# Side-chain changes in a minibinder against a HicB-like antitoxin domain

The target was a HicB-like antitoxin domain-containing protein from Planctomycetia: MSIIEERKGEEVQPTSVEWTALSDLSNPPKFTYECRIYLLREDDGRYSAWLADLPGIASHGSTLNRAVENIKEAFIGALSVYQTRGSEVPWLARPEEKPTDALERWILVDA

The starting binder was an 80-residue minibinder: SKREAFEVAKEVIKAMSQNPSIFASKRQFKRLKGNKEDVSIEEFAKYYFNLFFPPEEFEDLGEYLELFEEFLEEIEKVLN

Predicted starting complex, target first:
């Protein structure tokens, strides 16, 4: 059965053919994660960011771009712990509800 | 087990270091409560804990309460 669906935070399998193109075999490619984030401008002018599909990952920044950079760093940090401990990443079965005034963005994070 | 997942979640929170994520999550929770001046640490801790460990996923409510009390102690250390 062919499944064509948008992937949220799922990793590409290491046996993908792309691994053998021009890559150095001593440095396997990192996985790329597609993350759904919510972004909201706070009353004080700062931006809040948080992952829709993974609990407890949030950040903020003085600009929208800074908040996006900070949420990427937060995700990478959290992912590293789950992977180092051999724990399943607790992806939510349903995304957190998006506040009406928040923006939804999909970002790519190499980890 | 819930205990093992709880220990990992504590480590995740700590590794997101300088607590920028927990402070950002507290700001988000305050907004959900109408931007009231003070949100109690316990109310936030329950909201935040429930993101990781929904109470409906526990067969033993005693286990849920035990882990939440430990979680609350950790959150109080970080926010105080």
């Amino acid at each position: 059965m062919s499944i064509i669906e948008e992937r949220k935070g799922e990793e590409v399998q290491p046996t993908s053919v792309e691994w053998t193109a021009l890559s150095d075999l001593s440095n396997p490619p990192k996985f790329t994660y597609e993350c759904r984030i919510y972004l909201l401008r706070e009353d004080d002018g700062r931006y809040s960011a948080w992952l829709a599909d993974l609990p407890g990952i949030a950040s903020h920044g003085s600009t929208l771009n800074r908040a996006v950079e900070n949420i990427k760093e937060a995700f990478i940090g959290a992912l590293s712990v789950y992977q180092t401990r051999g724990s399943e990443v607790p992806w939510l079965a349903r995304p957190e509800e998006k506040p009406t005034d928040a923006l939804e963005r999909w970002i790519l994070v190499d980890a | 087990s819930k205990r093992e997942a709880f220990e990992v979640a504590k480590e995740v929170i700590k590794a997101m270091s300088q607590n920028p994520s927990i402070f950002a999550s507290k700001r988000q929770f305050k907004r959900l409560k109408g931007n009231k001046e003070d949100v109690s640490i316990e109310e936030f801790a329950k909201y935040y804990f429930n993101l990781f460990f929904p109470p409906e996923e526990f067969e033993d409510l005693g286990e849920y309460l035990e882990l939440f009390e430990e979680f609350l102690e950790e959150i109080e250390k970080v926010l105080n």

The site had two neighbouring parts. On one side, a target helix offered A78, V81, Y82 and R85 to the binder's first helix. On the other, the binder's second helix crossed target strands carrying W50, A58 and S59, and its R27 and R31 reached the target's acidic E42 and D44. Between these parts, the binder's third helix rested on the target loop at P55 and G56.

All structures and binding outcomes here are computed predictions, with no experimental measurement behind them. Each round changed the working design, the best binder up to that point, and was compared with it.

## Round 1: R27K

Modeling suggested that, upon R27K, the binder lost much of its affinity. The arginine, in helix 2, had lain against target E42 and formed a salt bridge with D44, despite the nearby positive charge of target R46. With lysine, the binder could not be placed reliably. Charge was conserved, so arginine's reach and broad guanidinium group were probably what mattered. R27 stayed.

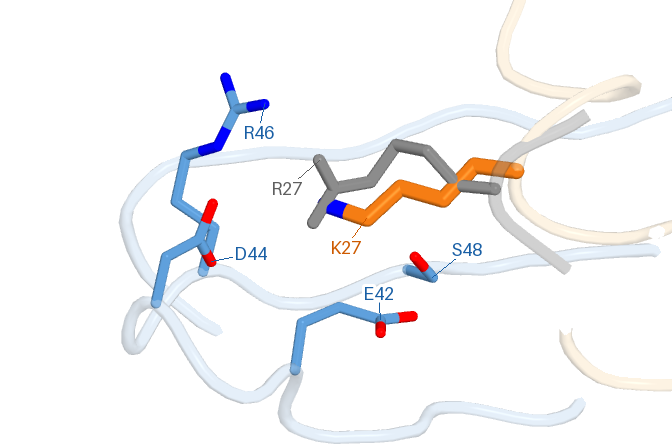
R27K, with the old side chain in gray, the new one in orange, and target E42, D44, R46 and S48 in blue. The close-ups each come from a single predicted structure, whose polar contacts are dashed; some don't hold up in repeat predictions, and the text doesn't count them.

## Round 2: S25D, R27E and F52Q

Swapping in S25D, R27E and F52Q left a far weaker predicted binder, with no dependable binding mode. S25 had grazed target G56 and A58, R27 had paired with target D44, and F52 had covered target P55 and G56. An acid facing acids and the loss of an aromatic ring were both plausible costs, but could not be separated. None of the changes was kept.

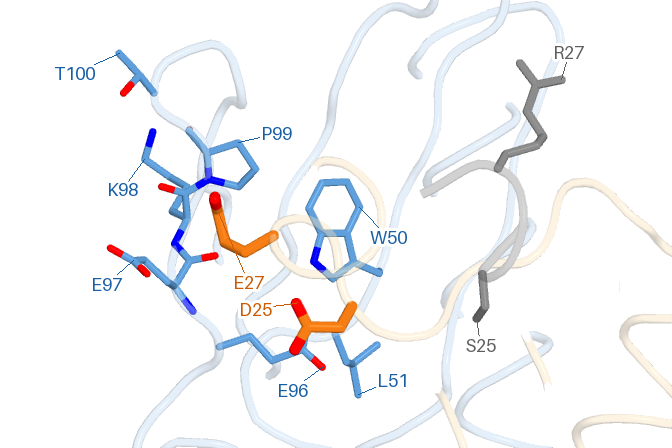
R27E and S25D, with the variant laid onto the earlier pose, shown with target W50, L51 and E96 through T100.

## Round 3: P20G

There was reason to expect that P20G made binding much stronger. This residue, in the loop before helix 2, only brushed target H60 as either proline or glycine. The binder as a whole shifted, however: A5 settled against target T84 and R85, while V8 left target Y82 and S87. Glycine allows backbone angles that proline forbids, which may have let the helices seat better. This became the working design.

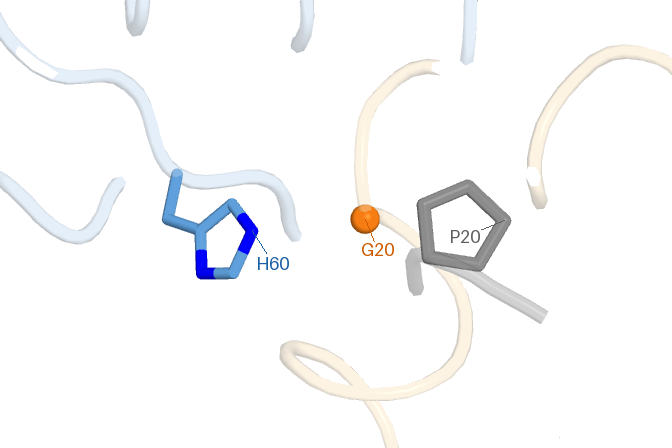
P20G beside target H60.

## Round 4: N19A, S25Y and P54A

N19A, S25Y and P54A were flagged for a large predicted affinity loss. A19 still touched target N70 and gained a backbone hydrogen bond to target H60, while A54 lost the proline's glancing contact with target R85. Y25 retained a hydrogen bond to the target's G56 backbone and lay over G56 and A58, but binder A24 came off A58. The ring may have crowded a close approach, although it was not tested alone. The variant was dropped.

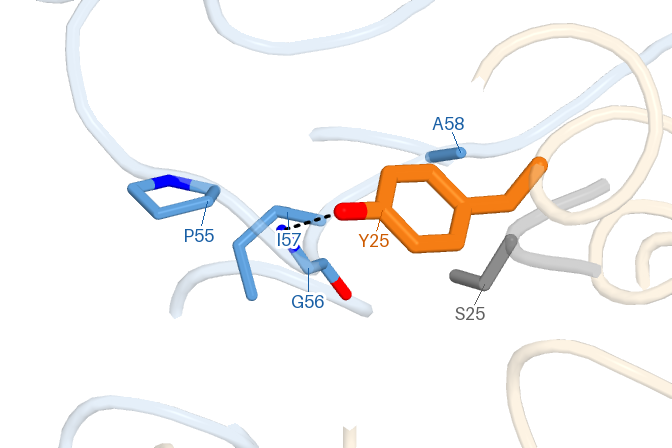
S25Y with target P55, G56, I57 and A58.

## Round 5: V12S and S25F

With V12S and S25F, predicted affinity was severely compromised. V12, in helix 1, had packed against target G77, which serine hardly reached. F25 covered target G56 and A58 but lacked the serine's hydrogen bond to the G56 backbone. Binder A9 and M16 also lost contact with target V81 and A74, respectively, suggesting a looser fit along helix 1. Neither change was retained.

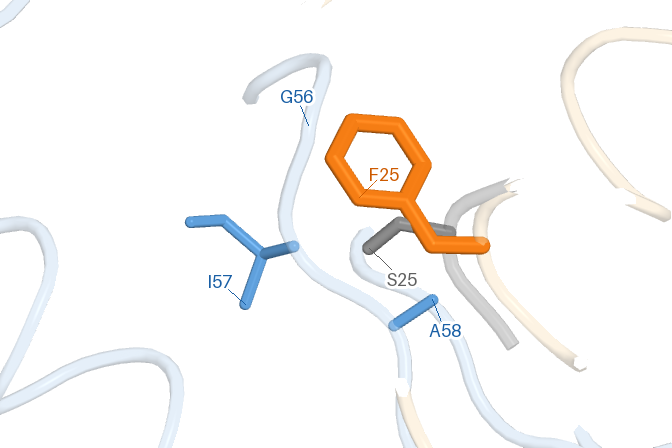
S25F with target G56, I57 and A58.

## Round 6: A9N, Q28R and F53E

Modeling suggested that the binder roughly retained its affinity after A9N, Q28R and F53E. R28 stayed on target W50 and added a salt bridge to target E96. Meanwhile, N9 gave up target V81, E53 lost the phenylalanine's contacts with target V81 and R85, and the binder moved. The new charge pair may have offset the lost packing. The working design was unchanged.

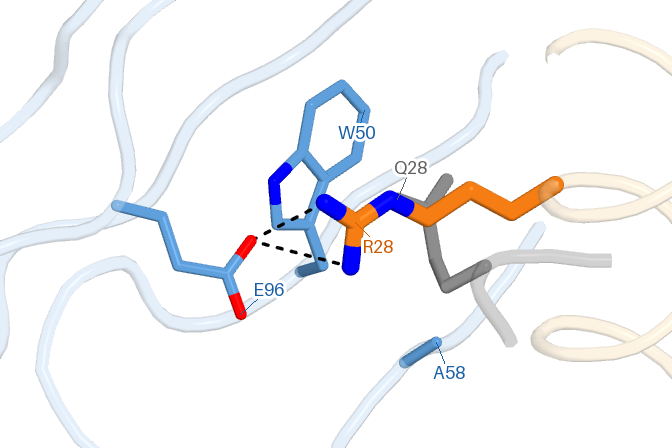
Q28R with target W50, A58 and E96.

## Round 7: A9S, Y48F and E57D

Introducing A9S, Y48F and E57D gave a stronger predicted binder. S9 still rested on target V81, and F48 touched target G56 more lightly than tyrosine had. In the loop after helix 3, the shorter D57 kept the salt bridge to target R85 and now packed against it too.

Elsewhere, binder S1 gained a backbone hydrogen bond with target T84, V12 reached target V81, and S25 bonded to the target's A58 backbone. This looked like a general tightening, attributable to no single change. All three were carried forward.

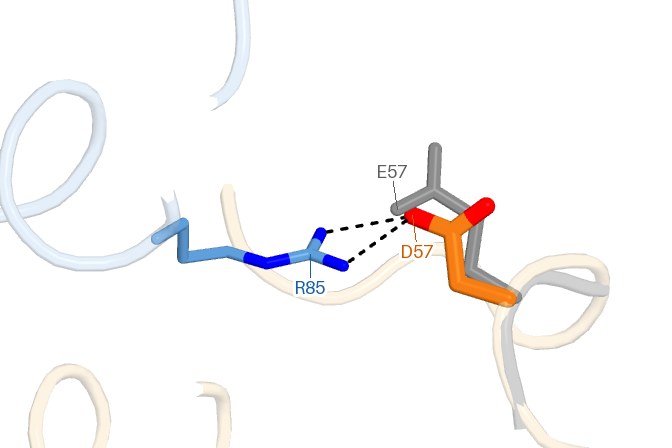
E57D beside target R85.

## Round 8: S21F and R31H

S21F and R31H were expected to make binding much weaker. S21 had hydrogen-bonded to the target's A58 backbone and touched S59, whereas phenylalanine lay against target I57 and A74. H31 lost the arginine's salt bridge to target E42 and found no lasting partner. Binder S25 also lost its bond to target A58. The new hydrophobic contact apparently could not replace these polar links, and both changes were discarded.

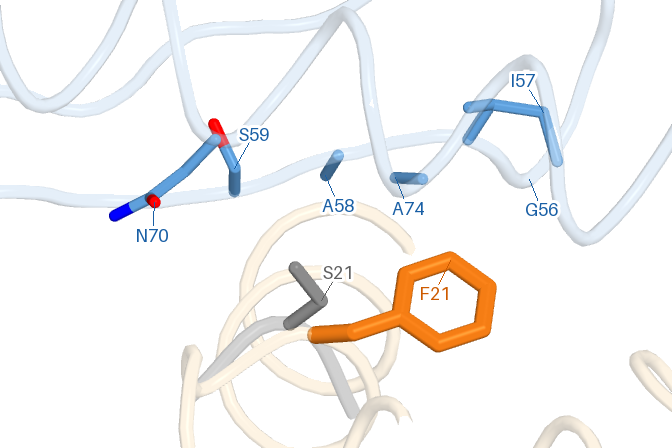
S21F with target G56 through S59, N70 and A74.

## Round 9: V8P, R31M and Y47H

The prediction flagged a large affinity loss for V8P, R31M and Y47H, and yielded no trustworthy complex. V8 had nestled among target S80, V81 and T84, R31 had paired with target E42, and Y47 had skimmed target P55 and G56. Proline could have disrupted helix 1, and methionine cannot form a salt bridge, but the cause remained unresolved. The working design stood.

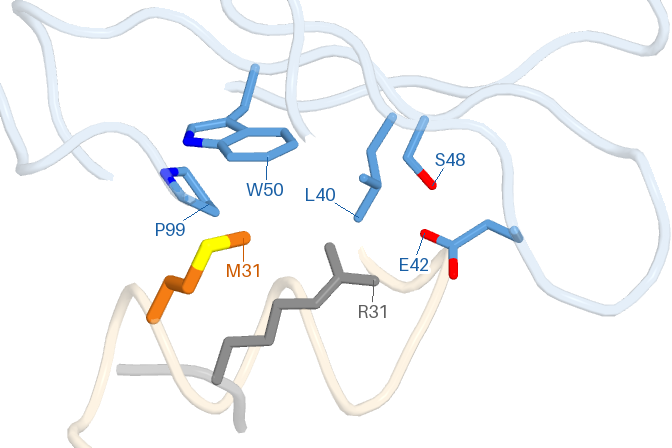
R31M with target L40, E42, S48, W50 and P99.

## Round 10: Q28I

For Q28I, computed affinity fell sharply. Isoleucine kept the glutamine's contact with target W50 and added target A58, so the local packing did not explain the result. Farther away, V12 lost target V81 and S21 lost its bond to the target's A58 backbone. A nonpolar, beta-branched side chain may have suited this part of helix 2 poorly. Q28 stayed.

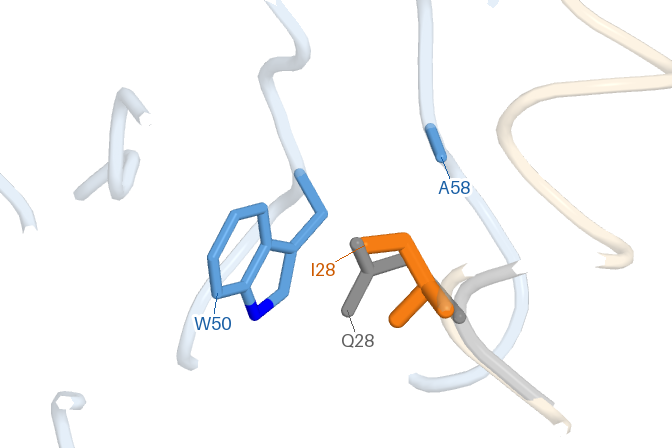
Q28I with target W50 and A58.

## Round 11: S25T and Q28E

Modeling suggested that S25T and Q28E cost the binder much of its affinity. T25 touched target G56 but made neither of the serine's hydrogen bonds to the G56 and A58 backbone. E28 remained on target W50 and bonded to the G56 backbone, yet placed a negative charge near target E96. Lost bonds, repulsion or both could have been responsible. The pair was dropped.

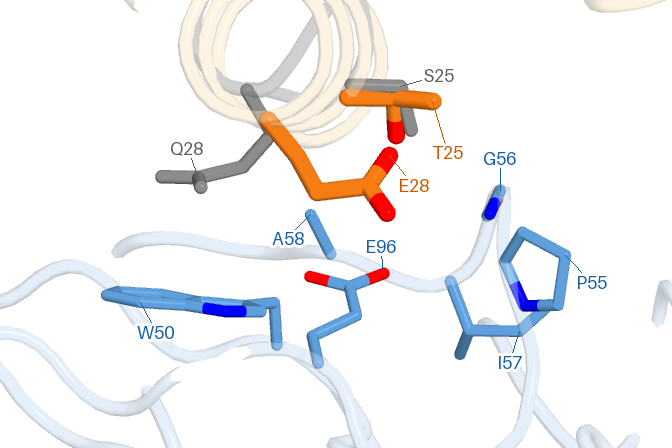
Q28E and S25T with target W50, P55 through A58, and E96.

## Round 12: A15I

Swapping in A15I left a predicted binder of about equal strength. This helix 1 alanine had made no persistent contact, whereas isoleucine reached target E73. Binder N19 also bonded to that glutamate, while E4 lost target T84. A hydrophobic group against a charged side chain probably offered little, and the change was not adopted.

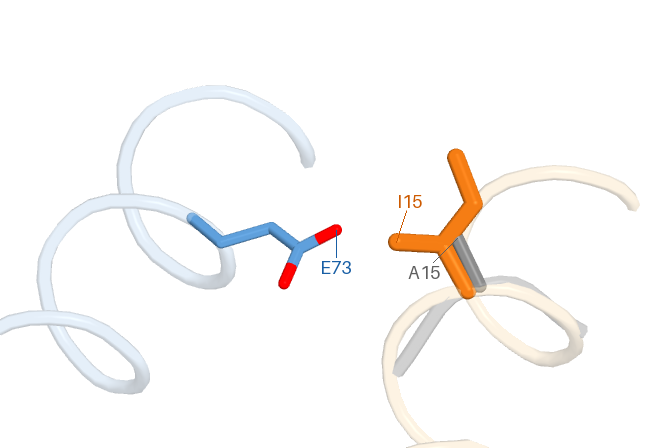
A15I beside target E73.

## Round 13: S1L and F53I

There was reason to expect much weaker binding from S1L and F53I. L1 lost the backbone-to-backbone hydrogen bond with target T84, and I53 no longer reached target V81 and R85 as the aromatic ring had. Binder E4 and D57 also lost packing on target T84 and R85, respectively. The hold on this end of the target helix seemed to loosen from both sides, and neither change was kept.

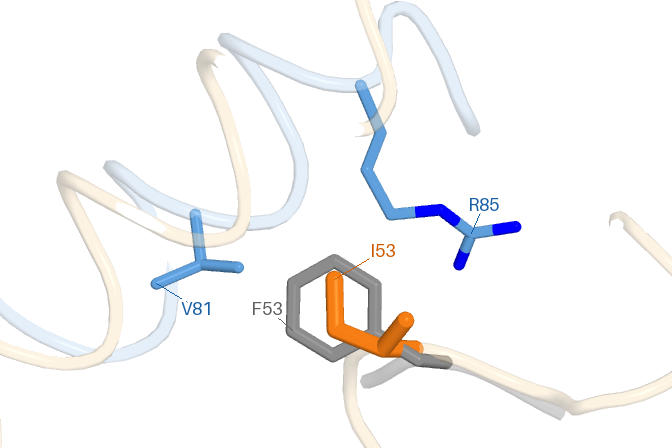
F53I with target V81 and R85.

## Round 14: Q28N and F29Y

Q28N and F29Y were flagged for a predicted affinity gain. N28, shorter than glutamine but still a polar amide, touched target A58 as well as W50. Residue 29 had no stable target contact before or after.

Binder A24 gained target H60, R27 gained a salt bridge to target D44, and N19 bonded to target N70, although S21 lost its bond to the target's A58 backbone. The shorter amide may have let helix 2 settle closer, but an indirect effect of Y29 could not be excluded. Both entered the working design.

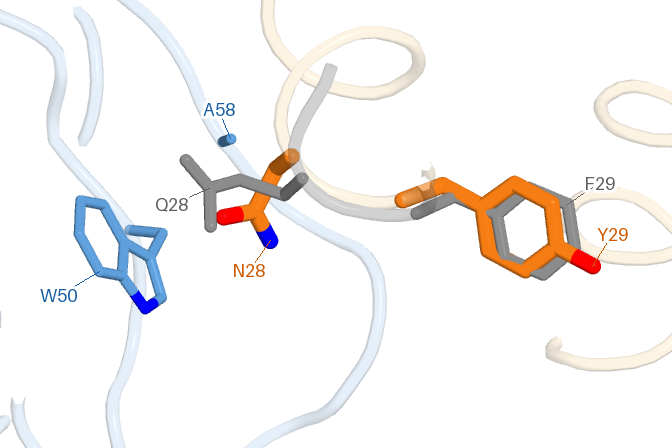
Q28N and F29Y with target W50 and A58.

## Round 15: F23V, F53Y and D57E

With F23V, F53Y and D57E, predicted affinity was compromised. V23 lost the ring's contact with target H60, and Y53 kept target R85 but left V81. E57 preserved the salt bridge to target R85 without the aspartate's packing. Each change removed some contact, so any could have contributed. The variant was set aside.

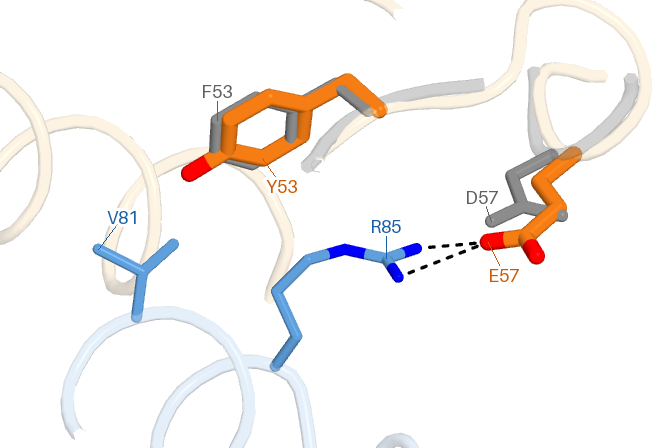
F53Y and D57E with target V81 and R85.

## Round 16: R27D and F53H

Modeling suggested a large loss of affinity upon R27D and F53H. R27 had bridged target E42 and D44. Aspartate paired with target R46 and hydrogen-bonded to H60 instead, while H53 lost target V81 and R85. The binder shifted, taking S1 and A5 off the target helix. The new salt bridge apparently did not make up for these losses, and the changes were rejected.

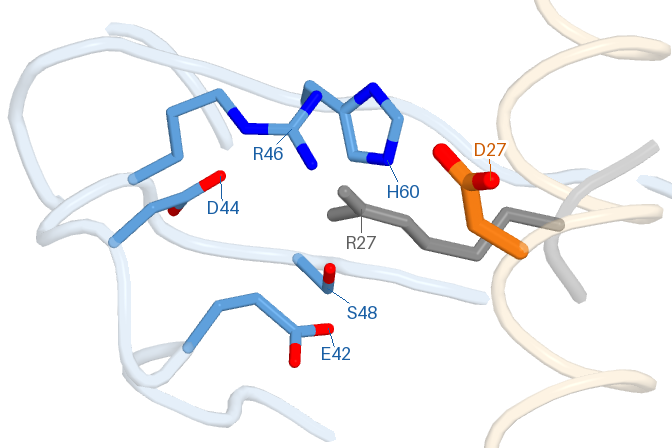
R27D with target E42, D44, R46, S48 and H60.

## Round 17: E4P

Introducing E4P left a far weaker predicted binder. E4 had leaned on target T84, whereas proline made no lasting contact. The binder moved, S1 lost its bond to target T84, and A5 left target T84 and R85. Proline restricts the backbone and lacks an amide hydrogen, so it may have reshaped the start of helix 1. E4 stayed.

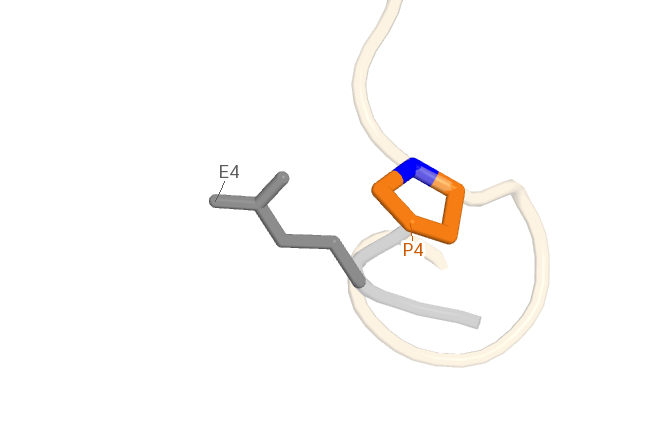
E4P, with the old binder laid onto the new pose and no target residue close enough to draw.

## Round 18: F23W and L51V

F23W and L51V were expected to make binding neither appreciably stronger nor weaker. W23 kept target H60 and extended to R46. V51, like leucine, rested on target P55 and G56 and made a backbone hydrogen bond to target Y82. Preserving these contacts probably explained the tolerance. The working design remained as it was.

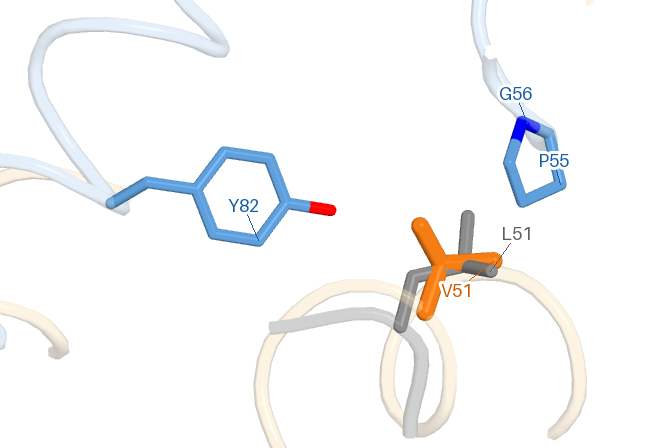
L51V with target P55, G56 and Y82.

## Round 19: L32H

For L32H, predicted affinity was essentially unaltered. This helix 2 leucine had only grazed target E96, and histidine made no consistent contact, as might be expected at the rim of an interface. The change was not kept.

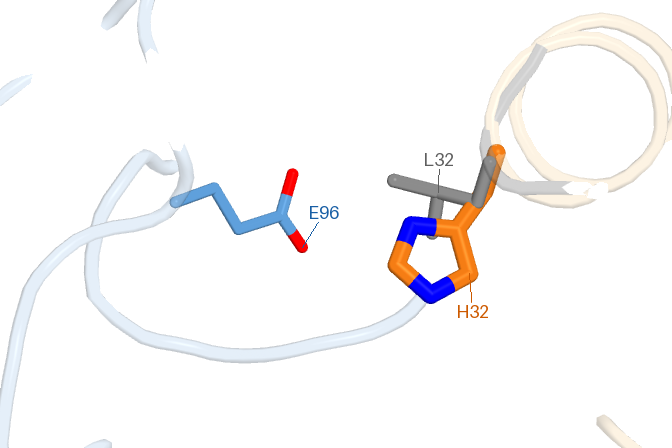
L32H with target E96.

## The final design

The best design came from round 14 and carried A9S, P20G, Q28N, F29Y, Y48F and E57D. It was predicted to bind far better than the starting binder, with a confidently modelled interface.

Its sequence was: SKREAFEVSKEVIKAMSQNGSIFASKRNYKRLKGNKEDVSIEEFAKYFFNLFFPPEDFEDLGEYLELFEEFLEEIEKVLN

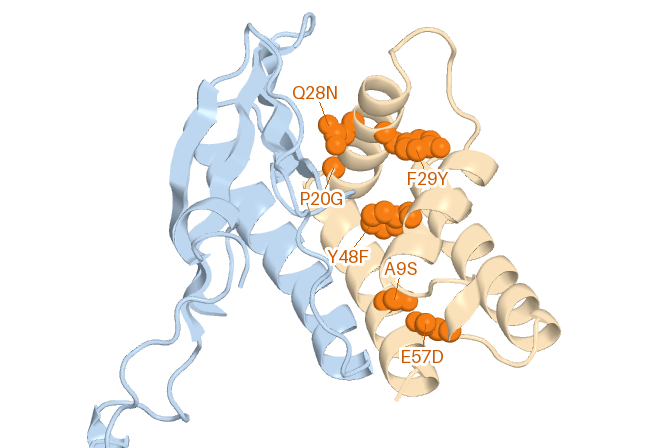
The final complex, with the target in pale blue, the binder in pale orange, and side chains that differ from the start as orange spheres.

## What this target wants from a binder

Along the target helix, the predictions favored an intact binder helix 1, with V8 and V12 supplying compact hydrophobic contacts around target V81, and residues 1, 4 and 5 meeting target T84. Binder F52 and F53 added aromatic packing, and D57 paired with target R85. Replacing F53 usually accompanied a loss, though it was never changed alone and one combination broke even.

Across the target strands, the predictions favored glycine at binder position 20, followed by small side chains at 21, 24 and 25, with the serines hydrogen-bonding to the target. Position 28, against target W50, did best as asparagine, introduced together with Y29. Position 27 called for arginine facing target E42 and D44, where even lysine was a poor substitute. An aromatic ring at 23 and an aliphatic group at 51 allowed some variation in size, and positions 15 and 32 tolerated the changes tried.

The predictions argued most directly against lysine at 27, isoleucine at 28, and proline at 4 or 20. On the less certain evidence of combined changes, they also disfavored acids at 27 or 28, larger side chains at 21 or 25, proline at 8, serine at 12, and the loss of R31.